# Nanobody changes against a winged helix-turn-helix protein

The target was a DNA-binding winged helix-turn-helix (WHTH) protein from Burkholderiaceae.

Target sequence: MTVTERPANYGTSMIGLGRFQIDLEMRTLHQSGTLVPVGSRAFDILAVLVSAAGRLVTKDELLDSVWPKTVVEENNIQVHLSALRKILGEDRNLIVTIPGRGYQLRQRPVESRAPAVESRAF

Starting nanobody, numbered sequentially along the chain: QVQLVETGGGLVQPGGSLRLSCAASGFTFIASVMGWARQVPGKGLEWVSYINVLGNAKYQDSVKGRFTISRDNAKSTVYLQMNSLKPEDTAVYYCATGWYLDGDRPVAASWGQGTQVTVSS

Structure prediction before any mutation:
Amino acid sequence: MTVTERPANYGTSMIGLGRFQIDLEMRTLHQSGTLVPVGSRAFDILAVLVSAAGRLVTKDELLDSVWPKTVVEENNIQVHLSALRKILGEDRNLIVTIPGRGYQLRQRPVESRAPAVESRAF
Amino acid sequence: QVQLVETGGGLVQPGGSLRLSCAASGFTFIASVMGWARQVPGKGLEWVSYINVLGNAKYQDSVKGRFTISRDNAKSTVYLQMNSLKPEDTAVYYCATGWYLDGDRPVAASWGQGTQVTVSS
């Protein structure tokens, strides 16, 4: 039985957000190394907020970024934000709604350390 | 420190193709909106294309259908495939990062040194 190493992920950074880690390459959300289910559009909104690095993202910018060339209903953002906040739990306040303007992360996302090559830390 | 190094420029005949590359370092590439702008002789700087972290791309109307932006997150590299080139595409092309919209206008935060593209018969 031979396990083939996959080099593609060793150079990709996980981005820390509170107690969670986001993998933009694999489009996954993790908590303590465990995959956390998240809807595709909820993930996309989170990824855009992460890329803005704490900058305010207007409703129009978010819609254009997540639904380019698609006419979507305005309440779609709120549905997915509600789902995200439930998933984040105690970290739900990291996603801030600025009434009449848009959304932002309360703190800048922190790049997770790359997986250790050799040793496991406690 | 952000570094953006463009390559792939050169001289090409009308109707020809070029592929520009931009090697990026000094920032979290996968979390950044990447793109291209150009300085056309005798005109100001204009945006060309950008690609967000979801892989969704935007194009200036004059290049839509002819240019394709793409990114390779494993190599921290963004590309611009330019097909059906016209003399009016002659410009210095700059790689840039940190794109966002200021109203209707795309804006970028950090820029490379540029690569010359010349379309001439």

All structures and binding outcomes here were computed, not measured.

## Round 1: P106I and A109D

Predicted binding improved after P106I and A109D, and both CDR3 changes were carried forward. Neither old residue had a steady target contact. Ile106 packed on the target's C-terminal Phe122 and hydrogen-bonded to it through the backbone, using an amide hydrogen that proline lacks. Asp109 formed a salt bridge with target Arg113 and hydrogen bonds along Val117 to Ser119. Engaging this tail probably helped, though neither change was tested alone.

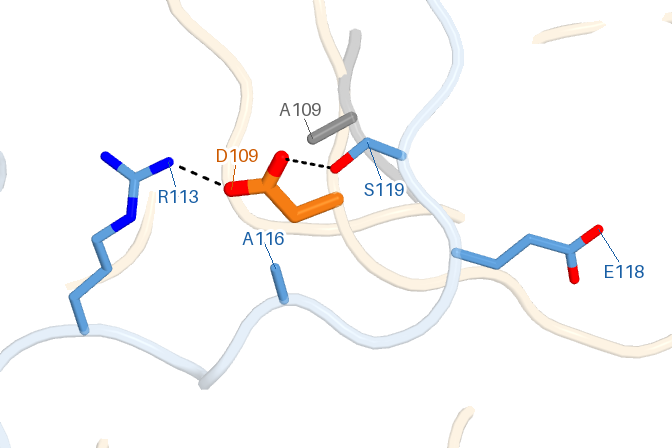
A109D, with the old side chain in gray, the new in orange, and target Arg113, Ala116, Glu118 and Ser119 in blue. Each close-up shows one of several predicted models, with close polar atoms joined by dashes; the text follows the consensus of the predictions, so the two can differ.

## Round 2: S32A and L54I

The predicted affinity conferred by S32A and L54I about equaled that of the running best, which stayed in place. In CDR1, Ala32 grazed target Ser51, whereas serine had made no steady contact. In CDR2, Leu54 had packed on the target's helical Asp44, Val48 and Val66. Isoleucine lost Val48 but kept the others, suggesting that a similarly sized aliphatic residue was tolerated.

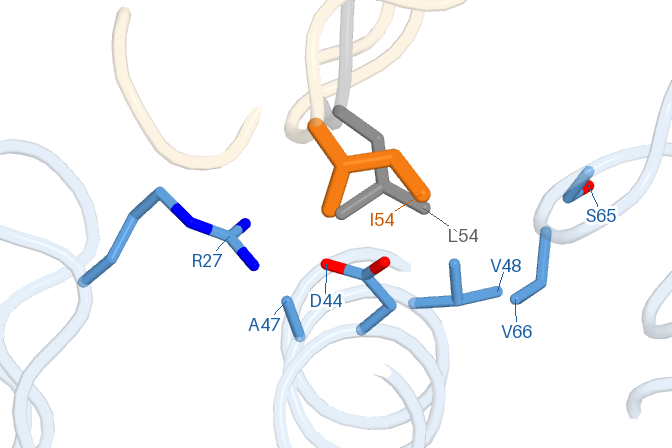
L54I near target Asp44, Val48 and Val66.

## Round 3: I30S, N52Q and Y100I

Against the running best, I30S, N52Q and Y100I were predicted to leave a far poorer binder. No reliable pose emerged. Previously, the binder's Ile30 had packed on target Ser13, Leu24 and Glu25, its Asn52 had hydrogen-bonded to the target's Ser65 backbone, and its Tyr100 had rested on target Arg55. Disturbing all three CDRs together obscured the cause.

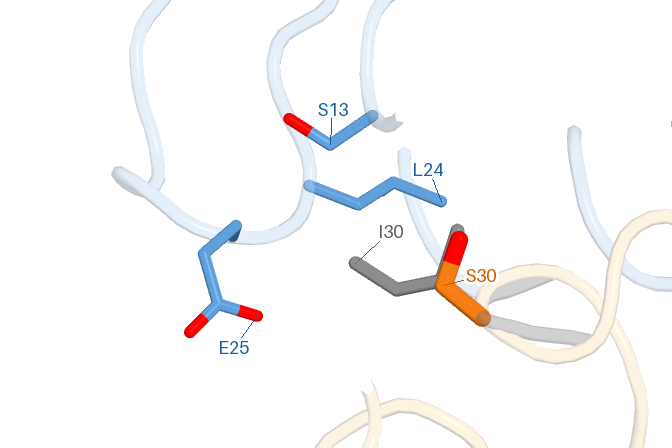
I30S laid onto the earlier pose, beside target Ser13, Leu24 and Glu25.

## Round 4: L54F and D109Y

With L54F and D109Y, the binder was expected to bind far less avidly. It could not be placed with confidence. A phenyl ring may have been too bulky for Leu54's site by target Val48 and Val66, while tyrosine lacked the charge that had paired Asp109 with target Arg113.

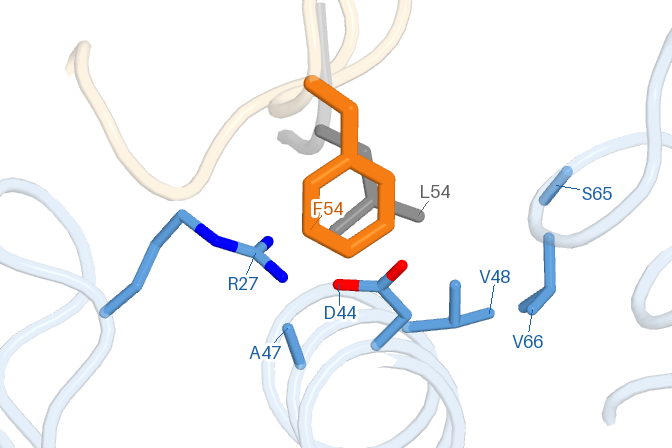
L54F near target Asp44, Val48 and Val66.

## Round 5: Y100D and D109A

Y100D with D109A was likely a large setback. The model settled on no convincing pose. Aspartate might have complemented target Arg55, but it removed the ring that had packed there, and alanine could not bridge to target Arg113. The starting binder had docked with Ala109, which cast some suspicion on Y100D.

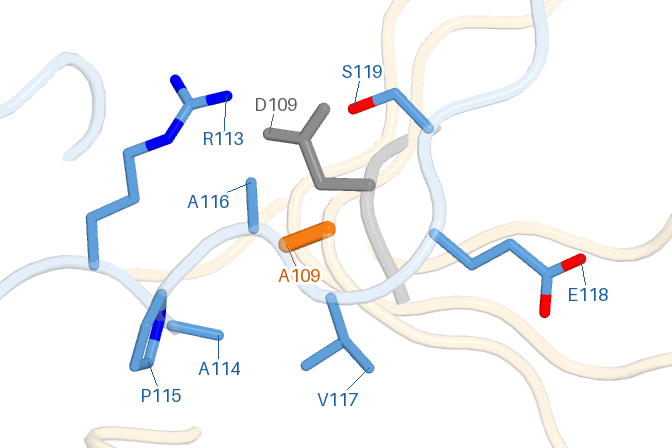
D109A laid onto the earlier pose, along target Arg113 to Ser119.

## Round 6: N52Q and N56H

In the presence of N52Q and N56H, predicted binding appeared greatly diminished. The binding mode became uncertain. Both CDR2 asparagines had hydrogen-bonded to the target's Ser65 backbone, and Asn56 had also packed on target Pro68. Such bonds depend on reach and angle, which the larger replacements may have upset.

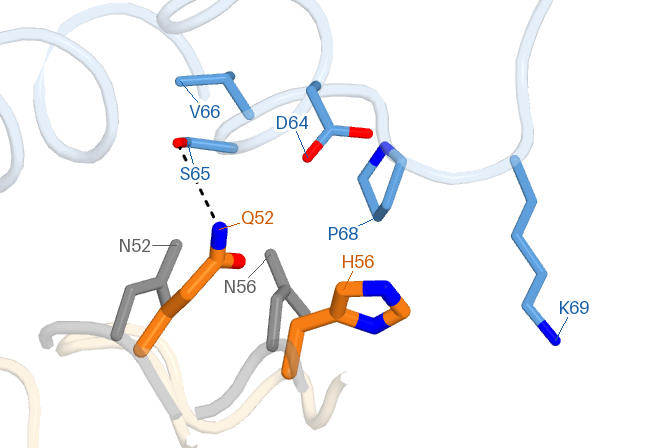
N52Q and N56H near target Asp64, Ser65 and Pro68.

## Round 7: G98E and D109E

Predicted binding deteriorated sharply after G98E and D109E. No dependable pose was found. The binder's Gly98 had brushed target Arg113, and Asp109 had formed a salt bridge with it. Glutamate preserved the charge at 109, so either its length or the new side chain at 98 may have interfered.

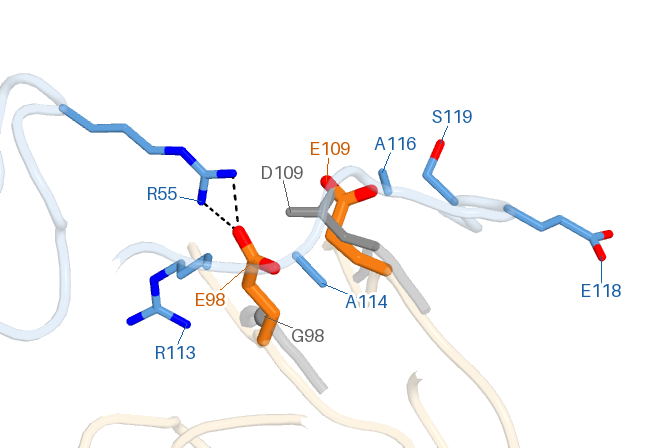
G98E and D109E near target Arg55, Arg113 and Ser119.

## Round 8: R105Y and S110G

The predicted affinity conferred by R105Y and S110G trailed that of the running best. In CDR3, Arg105 had lightly touched target Ala121 and Phe122, and Ser110 had hydrogen-bonded to the target's Val117 backbone. Neither replacement held a steady contact, and the binder's Leu101 left target Glu61. A looser hold on the tail was a plausible cause.

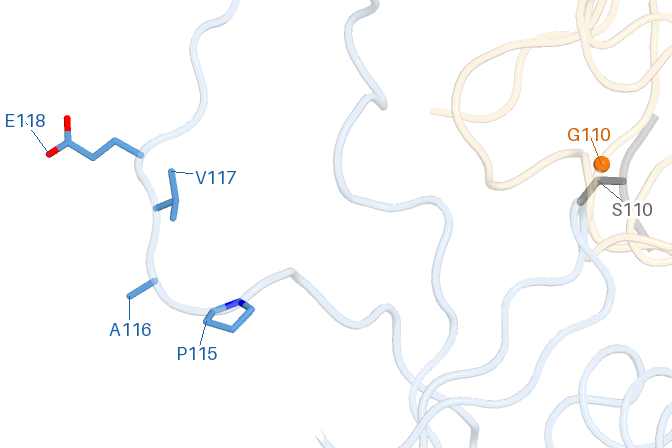
S110G beside target Ala116, Val117 and Glu118.

## Round 9: I30V, R105W and D109V

Against the running best, I30V, R105W and D109V were predicted to yield a poorer binder. Trp105 packed on target Ala121 and Phe122, which arginine had only skimmed. However, the shorter Val30 lost target Glu25, and Val109 gave up the salt bridge and hydrogen bonds to the tail. The added packing apparently did not cover these losses.

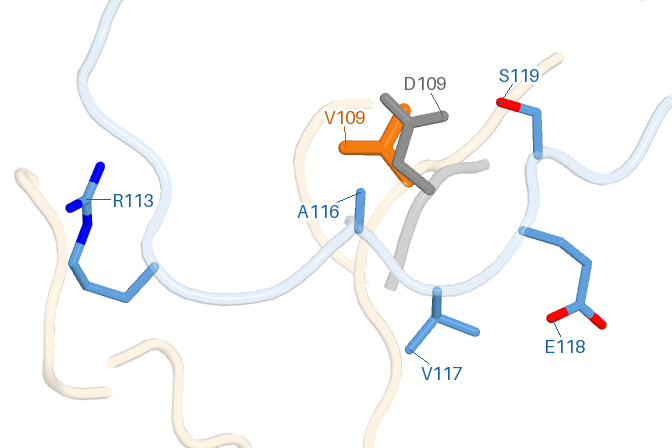
D109V near target Arg113, Val117 and Ser119.

## Round 10: V33A and I106V

With V33A and I106V, the binder was expected to bind more avidly, and this design became the running best. In CDR1, Ala33 just reached target Ser51, where valine had made no steady contact. Val106 kept the backbone bond to target Phe122 but lost the packing. The binder's Val53 gained target Val48, and its Tyr100 replaced Leu101 against target Glu61. The smaller side chains may have allowed closer seating, though the contacts did not clearly explain the gain.

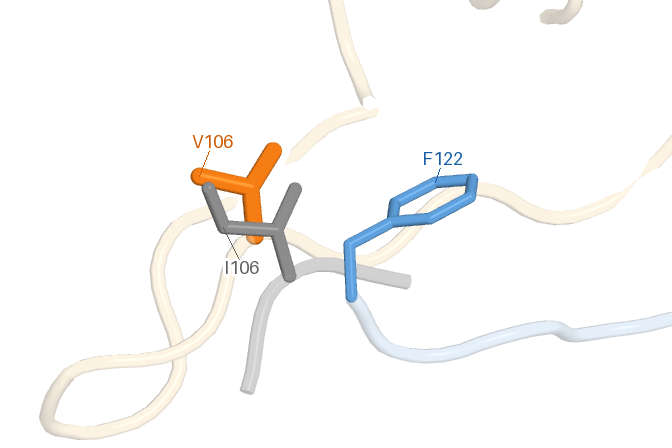
I106V beside target Phe122.

## Round 11: N56L, Y100H and D102Y

N56L, Y100H and D102Y were likely an improvement, and all were kept. Leu56 traded asparagine's bond to the target's Ser65 backbone for packing on Asp64, while retaining Pro68. His100 left target Glu61 but added a hydrogen bond to its packing on Arg55, as a neutral imidazole can. Tyr102 grazed the same arginine, whereas aspartate had had no steady partner.

The pose shifted. The binder's Thr28 gained a hydrogen bond to target Glu111, Asn52 now bonded to target Ser65, and Leu54 packed on that serine. Contacts from the binder's Val2, Ala37 and Leu45 to the target's tail disappeared. No single change could be credited.

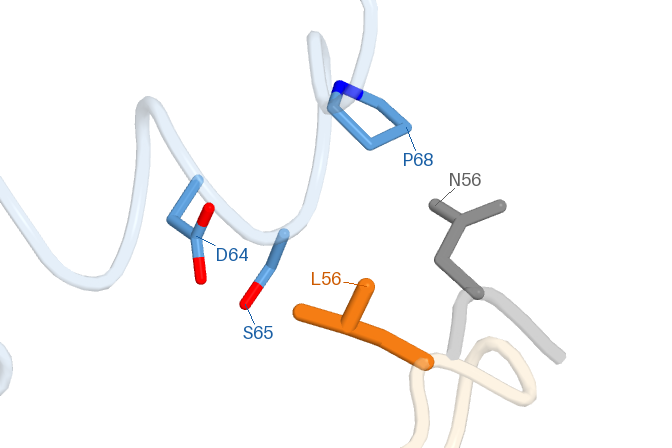
N56L near target Asp64, Ser65 and Pro68.

## Round 12: F27Y and N52H

In the presence of F27Y and N52H, predicted binding appeared much weaker. The complex had no trustworthy pose. Phe27 in CDR1 had made no steady contact, whereas Asn52 had bonded to target Ser65. This made histidine the likelier cause, consistent with the rounds that included Gln52.

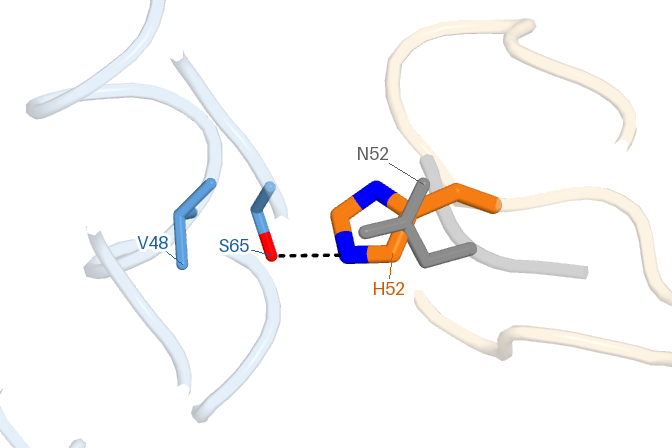
N52H near target Val48 and Ser65.

## Round 13: G26H and F27Y

Predicted binding deteriorated after G26H and F27Y. Neither CDR1 position had held a steady contact, and His26 still made none. Tyr27 packed on target Glu111, but the pose moved, separating the binder's Ile30 from target Glu25 and its Leu56 from target Asp64. The new contact seemingly came at the expense of established ones.

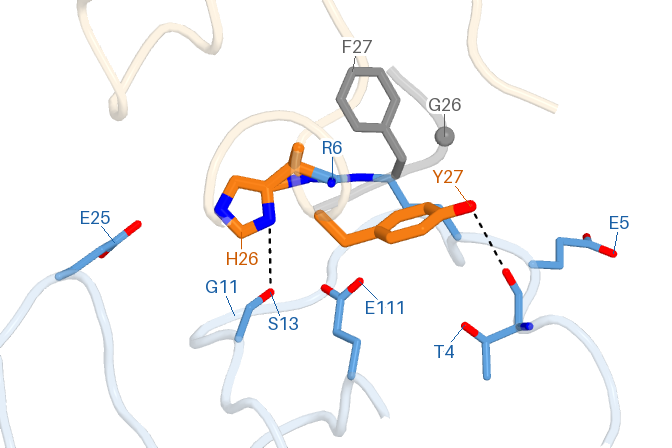
G26H and F27Y near target Ser13, Glu25 and Glu111.

## Round 14: T28K and H100R

The predicted affinity conferred by T28K and H100R fell far below that of the running best. Lys28 kept threonine's packing on target Ile15, a strand residue, but lost Glu111 despite their opposite charges. Arg100 still packed on target Arg55, but replaced histidine's hydrogen bond with a close approach of positive charges, which was probably repulsive.

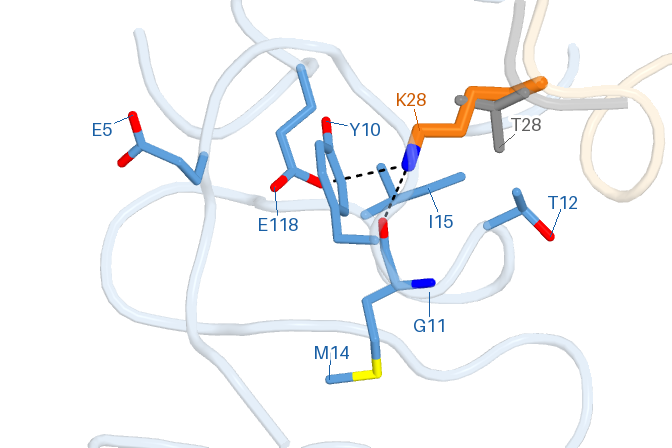
T28K near target Met14 and Ile15.

## Round 15: G26Y, F27M and L54F

Against the running best, G26Y, F27M and L54F were predicted to give a far poorer binder. Positions 26 and 27 remained without steady contacts. Phe54 kept target Asp44 and Val48 and gained Ala47, but lost Ser65 and Val66. The pose shifted, bringing framework residues onto the target's tail, while the binder's Thr28 and Asn52 lost their hydrogen bonds and Val53 left target Ala47. As in round 4, the ring may have fitted badly.

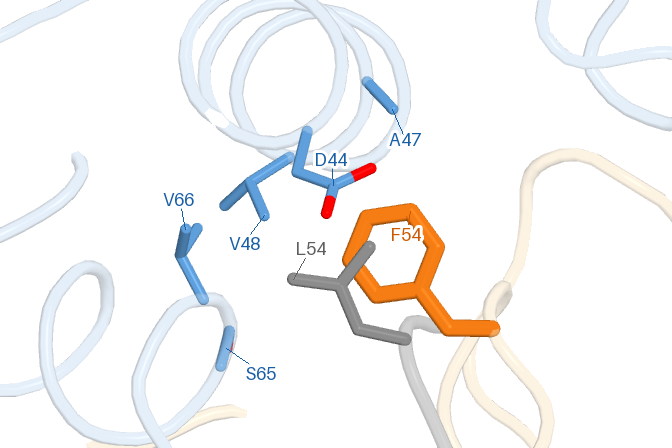
L54F among target Asp44, Ala47, Val48, Ser65 and Val66.

## Round 16: G26R, F27Y and H100D

With G26R, F27Y and H100D, the binder was expected to bind much less avidly. No credible pose resulted. Of the replaced residues, only His100 had held a steady contact, with target Arg55. Asp100 again accompanied a steep decline, suggesting that opposite charge could not substitute for a ring, although losing Gly26's flexibility may also have mattered.

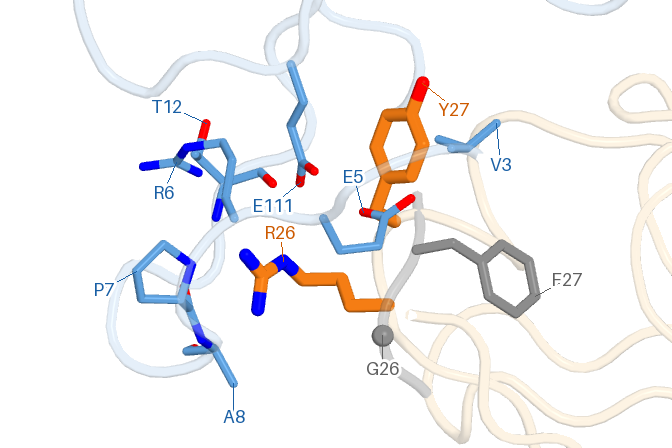
G26R and F27Y laid onto the earlier pose, near target Glu5, Thr12 and Glu111.

## Round 17: A33V and L54G

A33V with L54G was likely a major setback. The binder could not be docked reliably. Ala33 had only skimmed target Ser51, and earlier designs had accommodated valine there. The more probable cause was Gly54, which removed the side chain packed against target Asp44, Val48, Ser65 and Val66.

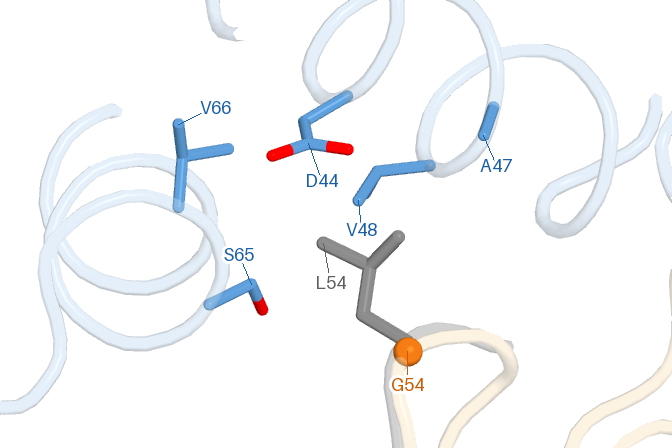
L54G laid onto the earlier pose, near target Asp44, Val48, Ser65 and Val66.

## Round 18: T28K and L56H

In the presence of T28K and L56H, predicted binding appeared diminished. Lys28 kept target Ile15 and bonded to the Met14 backbone, but again lost Glu111. His56 kept target Pro68 and exchanged Asp64 packing for a bond to the Ser65 backbone. In the shifted pose, the binder's Ile30 gained target Ser13, but Asn52 and Leu54 both lost target Ser65. The new contacts apparently did not compensate.

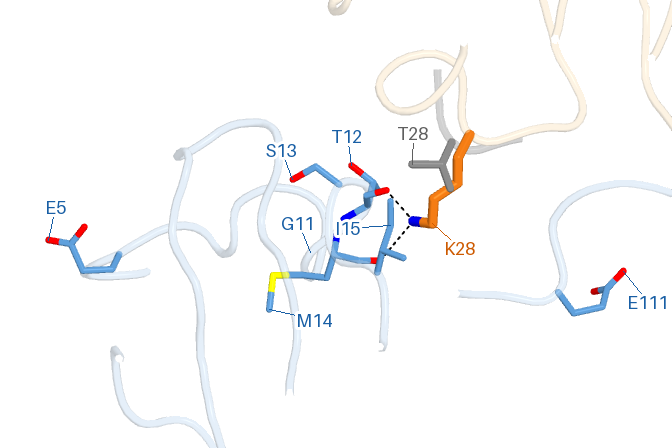
T28K near target Met14, Ile15 and Glu111.

## The final design and what the target favored

The best design came from round 11. It carried V33A, N56L, Y100H, D102Y, P106V and A109D, and was predicted to bind far better than the starting nanobody, with a confidently modelled interface.

Final sequence: QVQLVETGGGLVQPGGSLRLSCAASGFTFIASAMGWARQVPGKGLEWVSYINVLGLAKYQDSVKGRFTISRDNAKSTVYLQMNSLKPEDTAVYYCATGWHLYGDRVVADSWGQGTQVTVSS

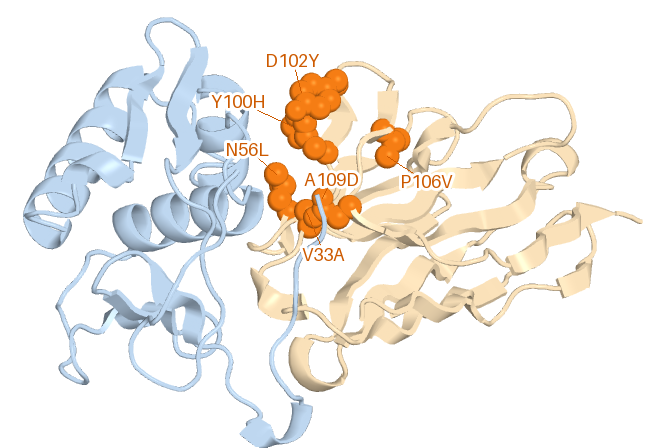
The final complex, with the target in pale blue, the binder in pale orange and side chains differing from the start as orange spheres.

The predictions favored a CDR2 closely fitted to the target's helices. That meant Val53 on target Ala47, Val48 and Ser51, and a medium aliphatic residue at 54, with leucine retained and isoleucine tolerated earlier. They also favored Asn52 bonding to target Ser65, Leu56 on target Asp64 and Pro68, and Lys58 in a salt bridge with that aspartate.

In CDR1, they favored the small, polar Thr28 by target Ile15 and Glu111 and the hydrophobic Ile30 on target Leu24 and Glu25, with Ala31's backbone bonding to target Ser51. In CDR3, they favored a ring at 100, histidine or earlier tyrosine, against target Arg55. Asp109 featured in every improved design, but its tail contacts were absent from the final interface, leaving its role less certain.

Changes were always tested in combination, so the cautions are inferences. The predictions disfavored designs that replaced Gly26 or Asn52, or placed lysine at 28, phenylalanine or glycine at 54, histidine at 56, or a charged or aliphatic side chain at 100.